The target is ribosomal protein S10 from Hamiltosporidium.

Target sequence: MRVPTDNKIIIKNHLLKKGCLVVEDNIRAIHPELNIPNFHVMQMMRSFVSKGYVSKVFVWRHGYYFLKVEGAAELKKEMAYEEQDVPVPHGGEKQEQIRARGQ

Starting binder sequence: NNEEEETEEEREEKKQAIKIFMQIFELFEDEKEREVAEKKLEKMSRDELRDLVKKVFEPDSKEERVKALKEELEKIQ

Predicted structure:
């Protein structure tokens, strides 16, 4: 199951604020601070390690994740984009007018 | 059945735990203060290190985390 967008935002915000994240190696538990399923947290952290955003120390059945400088910069950009709720005008030329009227 | 067998796993666990604190200590610009802290950590047992990690990860900011760690290490002398 994919990580819900709201949970992604919560996890990213936690990392940016605290600079680290701790999660028990127990996929069925709920994270006690974030109140999110651990498997969502662990999935995000696995992705962030792969992207080089965080470093991991695993000890005592817990993953300790530390936000790197590169990761902080990237997450700040992602969070700013998500908060602005701005249409993405990238791709240069808009040949189409307003077509997405479906509400 | 001997402490030596557990020592290998425990030694690795302590090594990883000390890495956690050294990352927090990157805010320590004084090399002597860092050295003292590292020596205090090396004297701690595995269980003491685990409890310390829990304490320093309770604060909601890295500044509070550094403060908490320094306060705990001063108790050890």
């Amino acid at each position: 199951m994919r990580v819900p967008t709201d949970n992604k935002i919560i996890i990213k915000n936690h990392l940016l604020k605290k600079g680290c994240l701790v999660v028990e190696d127990n996929i069925r538990a709920i994270h006690p601070e974030l109140n999110i399923p651990n498997f969502h947290v662990m999935q995000m952290m696995r992705s962030f390690v792969s992207k080089g955003y965080v470093s991991k120390v695993f000890v005592w059945r817990h993953g300790y994740y530390f936000l790197k400088v590169e990761g902080a910069a990237e997450l700040k950009k992602e969070m700013a984009y998500e908060e602005q709720d701005v249409p993405v005008p990238h791709g240069g030329e808009k040949q189409e007018q307003i077509r997405a009227r479906g509400q | 059945n001997n402490e030596e067998e557990e020592t290998e796993e425990e030694r690795e666990e302590k090594k990883q735990a000390i890495k956690i604190f050294m990352q927090i200590f990157e805010l320590f610009e004084d090399e002597k203060e860092r050295e003292v802290a590292e020596k205090k950590l090396e004297k701690m047992s595995r269980d003491e290190l685990r409890d310390l990690v829990k304490k320093v990860f309770e604060p909601d900011s890295k500044e509070e985390r550094v403060k908490a760690l320094k306060e705990e290490l001063e108790k050890i002398q």

All structures and outcomes here are computed predictions, and none has been checked by experiment.

## Variant 1

In the binder's first helix, I20 packs against the target's V57, Y64 and F66. In its third helix, R50 lies against the target's W60. What do I20V and R50K do together?

Prediction: The pair is predicted to be tolerated, with no real gain, so the starting design is kept. K50 still meets W60. The shorter V20 keeps V57 and Y64 but misses F66, and the binder's E13 loses contact with the target's V59. These losses appear to cost little.

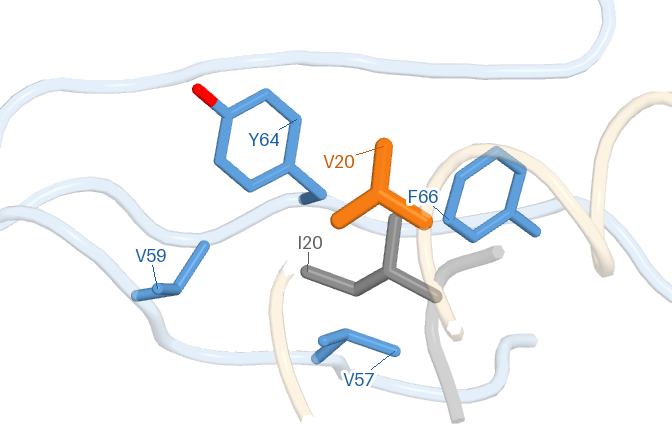
I20V near the target's V57, V59, Y64 and F66, with the old side chain in gray, the new one in orange and target residues in blue. Throughout, dashed lines are the polar contacts of just the one model drawn; the text counts only contacts that most of the models share.

## Variant 2

What happens if R50K is the only edit to the starting design, replacing the arginine that rests on the target's W60?

Prediction: Predicted affinity is essentially unchanged, and the edit is set aside. K50 packs on W60 too, probably because both side chains offer a stretch of hydrocarbon that can lie along the ring.

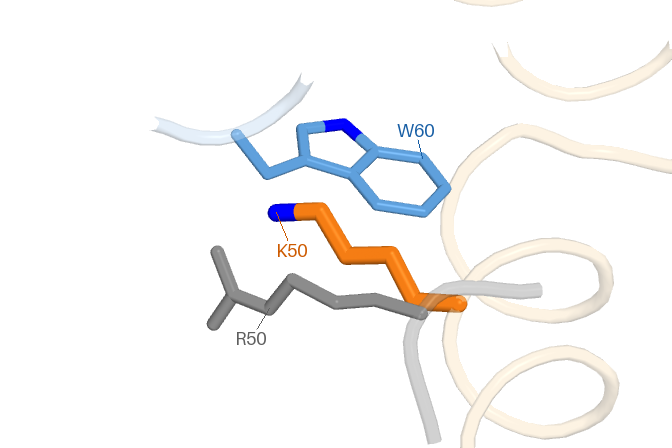
R50K beside the target's W60.

## Variant 3

R50Q removes the positive charge from that same contact with the target's W60. How does it compare with the starting design?

Prediction: The two are level by the score, and the starting design stays. Q50 also rests against W60. Since arginine, lysine and glutamine all serve, the contact seems to depend more on packing than on charge.

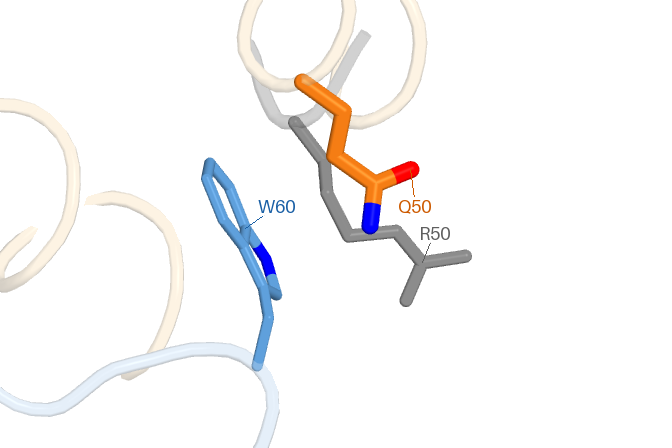
R50Q next to the target's W60.

## Variant 4

On the binder's first helix, Q16 touches the target's V59 and Q23 touches its F66. What follows from combining Q16F and Q23A?

Prediction: The predicted effect is strongly negative, and both edits are dropped. The variant cannot be placed reliably on the target, so its contacts are unknown. A bulky ring at 16 might crowd the interface, or alanine at 23 might give up useful packing, but the two effects cannot be separated.

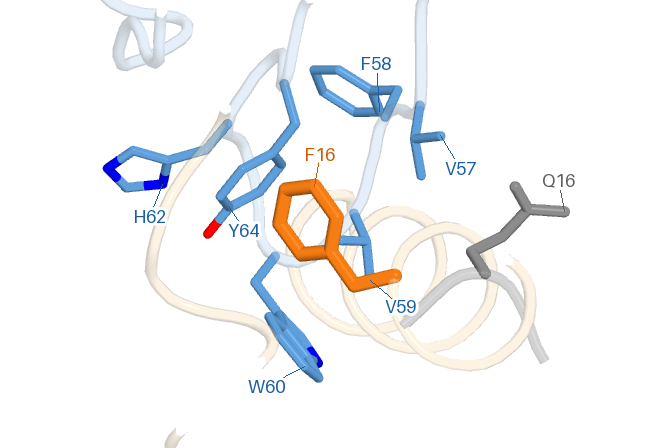
Q16F, with the variant superimposed on the earlier design's pose, near the target's V57, F58, V59, W60, H62 and Y64.

## Variant 5

S61, in a binder loop, makes no consistent contact with the target. What is the effect of S61G?

Prediction: Predicted affinity stays about the same, so serine is retained. G61 only grazes the target's K17 and K18. Glycine allows a loop more freedom, but this position seems too peripheral for that to matter.

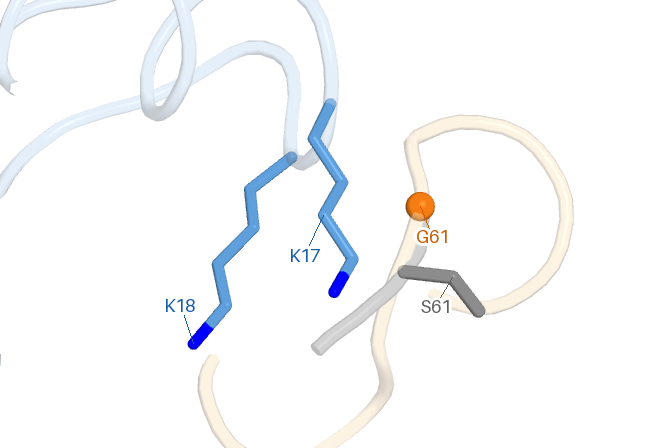
S61G near the target's K17 and K18.

## Variant 6

F57, in the binder's third helix, packs against the target's C20, V22, Y64 and F66, and forms a backbone hydrogen bond with the target's K18. How does F57M fare together with R50K, at the W60 contact?

Prediction: Predicted affinity increases, and this becomes the best design so far. K50 stays on W60, while M57 keeps the hydrogen bond and the packing on C20, Y64 and F66 but leaves V22. R50K alone was neutral, which points to F57M as the likely source of the gain. Flexible methionine may fit this hydrophobic patch more comfortably than a rigid ring.

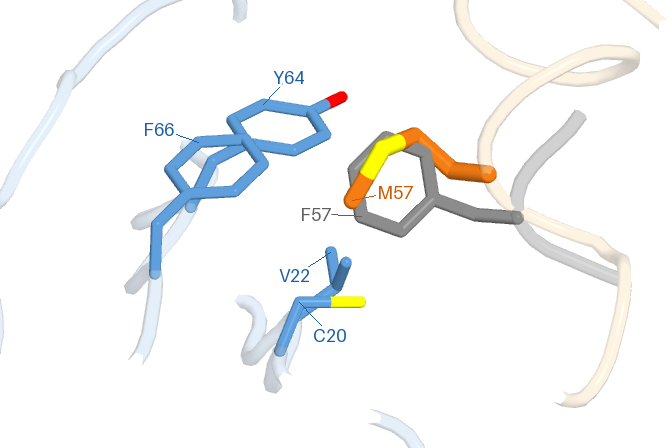
F57M among the target's C20, V22, Y64 and F66.

## Variant 7

The binder's Q16 lies against the target's V59, while its loop residue L27 has no lasting contact. What do Q16K and L27Q do to the best design so far?

Prediction: Their combined predicted effect is neutral, and the pair is not adopted. K16 still packs on V59, and Q27 remains clear of the target. Either both edits matter little or their effects cancel.

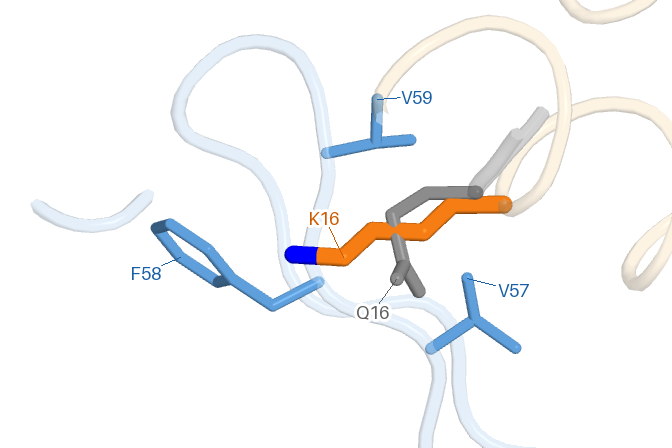
Q16K near the target's V57, F58 and V59.

## Variant 8

A17, in the binder's first helix, packs against the target's W60, and P59, in a binder loop, just brushes the target's K18. What comes of A17N with P59L?

Prediction: The combination is predicted to be severely damaging and is discarded. No dependable binding pose emerges. Asparagine is larger, more polar and less suited to a helix than alanine, while losing proline may loosen the loop. Either could be responsible.

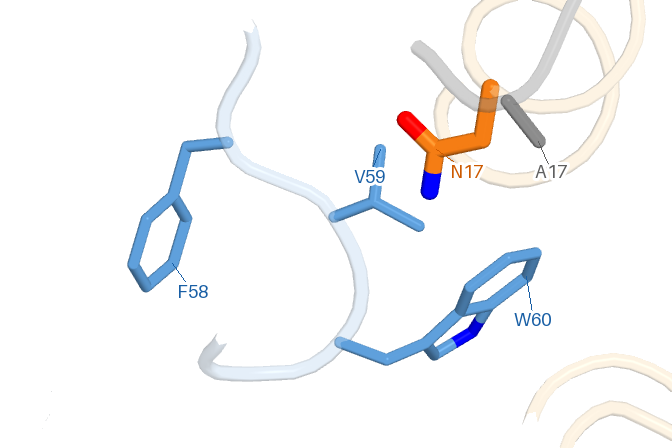
A17N near the target's F58, V59 and W60.

## Variant 9

What does L27Q do by itself, replacing a binder loop leucine that has no stable contact with the target?

Prediction: The variant is superior by the score and becomes the best design so far. Q27 makes no stable contact either, so direct interactions do not explain the gain. Elsewhere, the binder's K62 now packs on the target's G19, perhaps through a small shift in pose. The result also suggests that Q16K offset this benefit in variant 7.

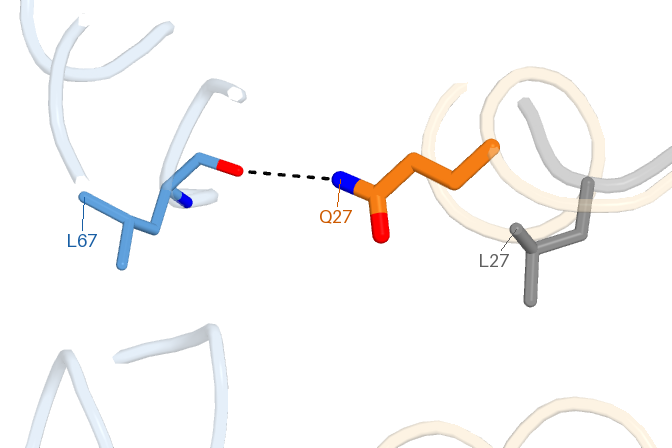
L27Q near the target's L67, with the old binder superimposed on the new pose.

## Variant 10

In the best design so far, the binder's Q23 hydrogen-bonds to the target's S55 and packs on its F66. How does Q23L change the outcome?

Prediction: Predicted affinity is higher, so Q23L is carried forward. L23 gives up the hydrogen bond but packs against both S55 and F66, and the neighboring binder residue I24 now reaches F66 too. Covering this aromatic ring with hydrophobic side chains is probably worth more than the polar bond.

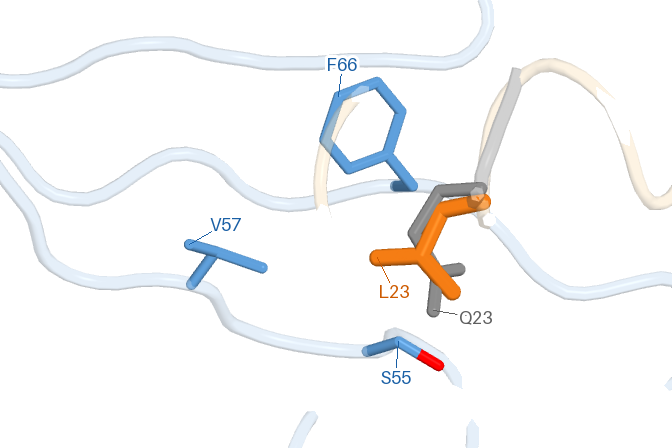
Q23L beside the target's S55, V57 and F66.

## Variant 11

R65, in the binder's fourth helix, donates a hydrogen bond to the backbone of the target's K18. What happens with R65Y?

Prediction: Predicted affinity decreases sharply, and arginine stays. Y65 hydrogen-bonds to K18 and packs on the target's K18 and C20, but the binder's E13 loses its packing on the target's W60. The rigid ring may shift the binder, whereas flexible arginine can reach the backbone without disturbing it. New local contacts do not guarantee a better interface.

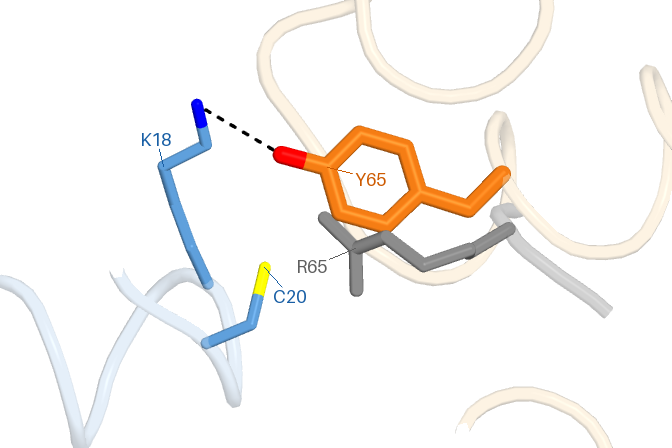
R65Y near the target's K18 and C20.

## Variant 12

At this stage R46, in the binder's third helix, makes only glancing contact with the target's W60. What is the effect of R46Y?

Prediction: The edit is predicted to be tolerated but brings no advantage, and it is not kept. Y46 forms a hydrogen bond to W60. A bond at the edge of an interface competes with water, which may be why it adds so little.

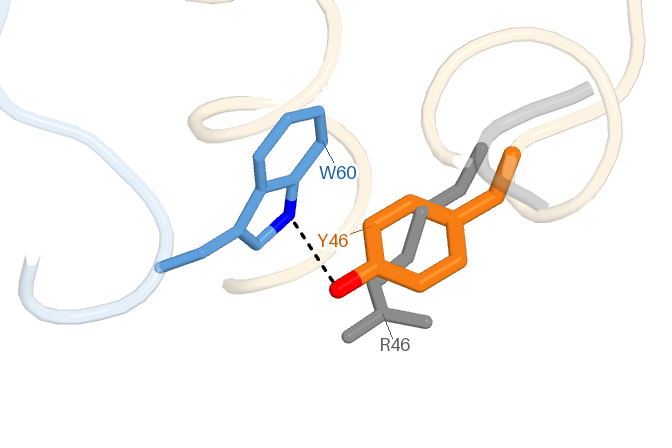
R46Y beside the target's W60.

## Variant 13

The binder's I20 packs against the target's V57, Y64 and F66, and K62, in the fourth helix, touches the target's G19. How do I20V and K62P fare together?

Prediction: The pair is predicted to be advantageous and gives a new best design so far. V20 keeps all of isoleucine's partners this time, and P62 packs on the target's K18. The binder's D60 gains a salt bridge to K18, its Q27 meets the target's V69, and its R46 packs on W60.

Proline may steady the start of the helix, and removing a positive charge near K18 may favor the salt bridge. Neither edit is tested alone, however, so the gain belongs to the pair.

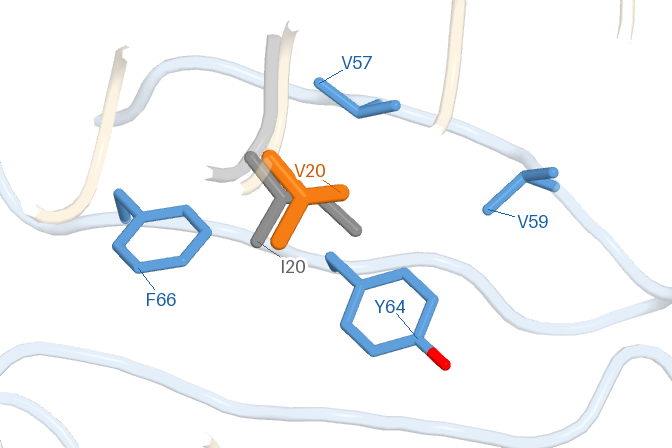
I20V among the target's V57, V59, Y64 and F66.

## Variant 14

On the binder's first helix, K19 rests on the target's V57 and I24 on its F66. What results from K19E with I24A?

Prediction: Predicted affinity is much lower, and neither edit is kept. E19 and A24 touch the same partners, and the binder's M57 regains its backbone bond to the target's K18 and reaches V22. Yet the binder's D60 loses its salt bridge, Q27 leaves V69 and R46 leaves W60. Thinner packing from alanine or the charge reversal could each unsettle the pose.

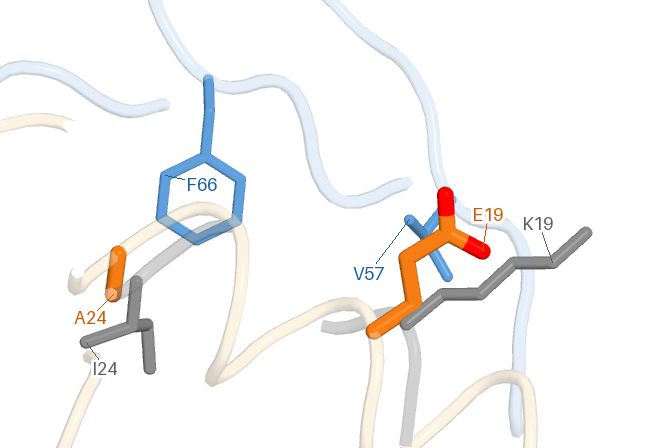
K19E and I24A near the target's V57 and F66.

## Variant 15

The binder's Q16 packs on the target's V59, and its I24 on the target's F66. What do the chemically conservative edits Q16N and I24L do?

Prediction: The variant is far inferior by the score and is dropped. Both new residues keep those partners, though the binder's Q27 loses the target's V69. The contacts hardly explain so large a fall. Exact side-chain length or branching may matter, at either position or both.

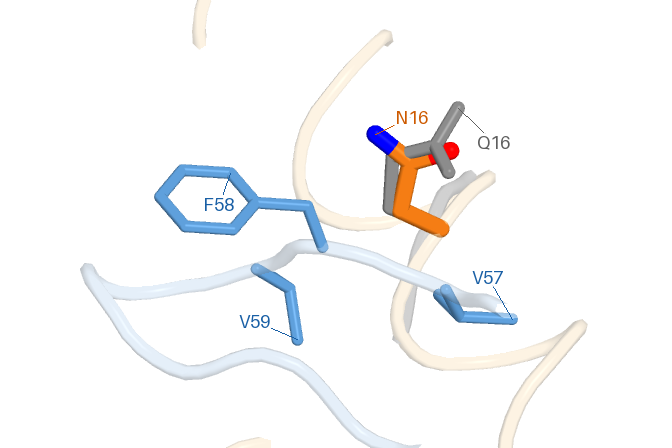
Q16N near the target's V57, F58 and V59.

## Variant 16

What does Q16K do alone on the best design so far, where the binder's glutamine lies against the target's V59?

Prediction: The predicted effect is negative and large, so glutamine stays. K16 still packs on V59, but the binder's E13 loses its packing on the target's W60 and Q27 leaves V69. The longer, charged side chain may displace the first helix. This fits the hint of a penalty from variants 7 and 9, although the cost seems to depend on the surrounding design.

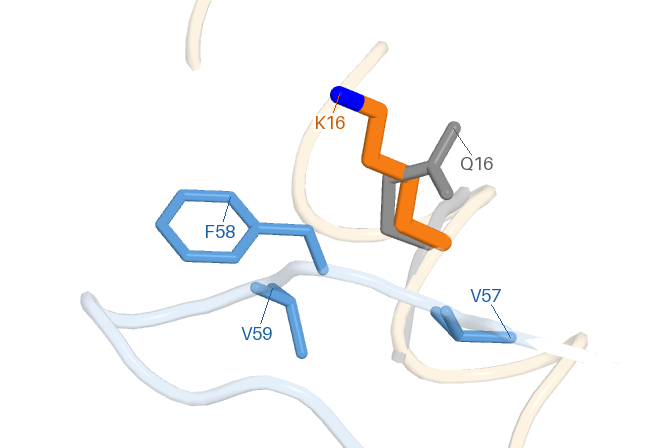
Q16K beside the target's V57, F58 and V59.

## The final design

The best design overall is variant 13, which carries I20V, Q23L, L27Q, R50K, F57M and K62P. Its predicted affinity is much higher than that of the starting design, and its interface is modelled with confidence.

Final binder sequence: NNEEEETEEEREEKKQAIKVFMLIFEQFEDEKEREVAEKKLEKMSRDELKDLVKKVMEPDSPEERVKALKEELEKIQ

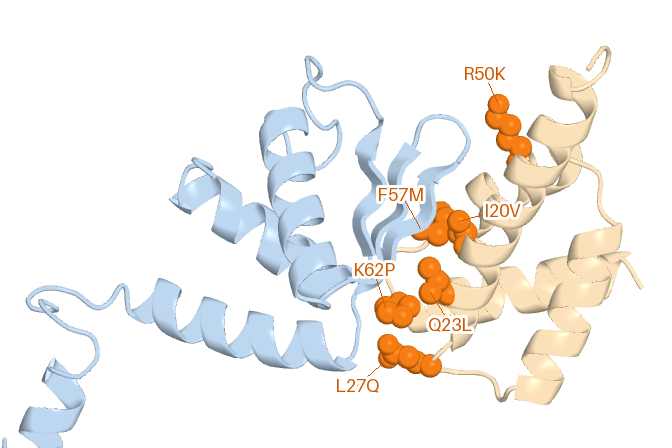
The whole final complex, with the target in pale blue, the binder in pale orange and side chains that differ from the start as orange spheres.

## What this target wants

The predictions favor hydrophobic side chains over the target's strand residues V57, Y64 and F66. On the binder, that means valine or isoleucine at 20, leucine at 23, isoleucine at 24 and methionine at 57, which also covers the target's C20.

The target's W60 is surrounded by the binder's E13, A17, R46, K50 and V53. Position 50 accepts arginine, lysine or glutamine, and 46 accepts arginine or tyrosine. Around the target's K18, the favored arrangement is a salt bridge from the binder's D60, packing from P62 and a hydrogen bond from R65 to the target's backbone. Glutamine is preferred at binder position 16, against the target's V59, and over leucine at 27.

The clearest edits to avoid are Q16K and R65Y, each predicted to be very damaging alone. The pairs Q16F with Q23A, A17N with P59L, K19E with I24A, and Q16N with I24L are also strongly disfavored, though the predictions do not show which edit in each is responsible.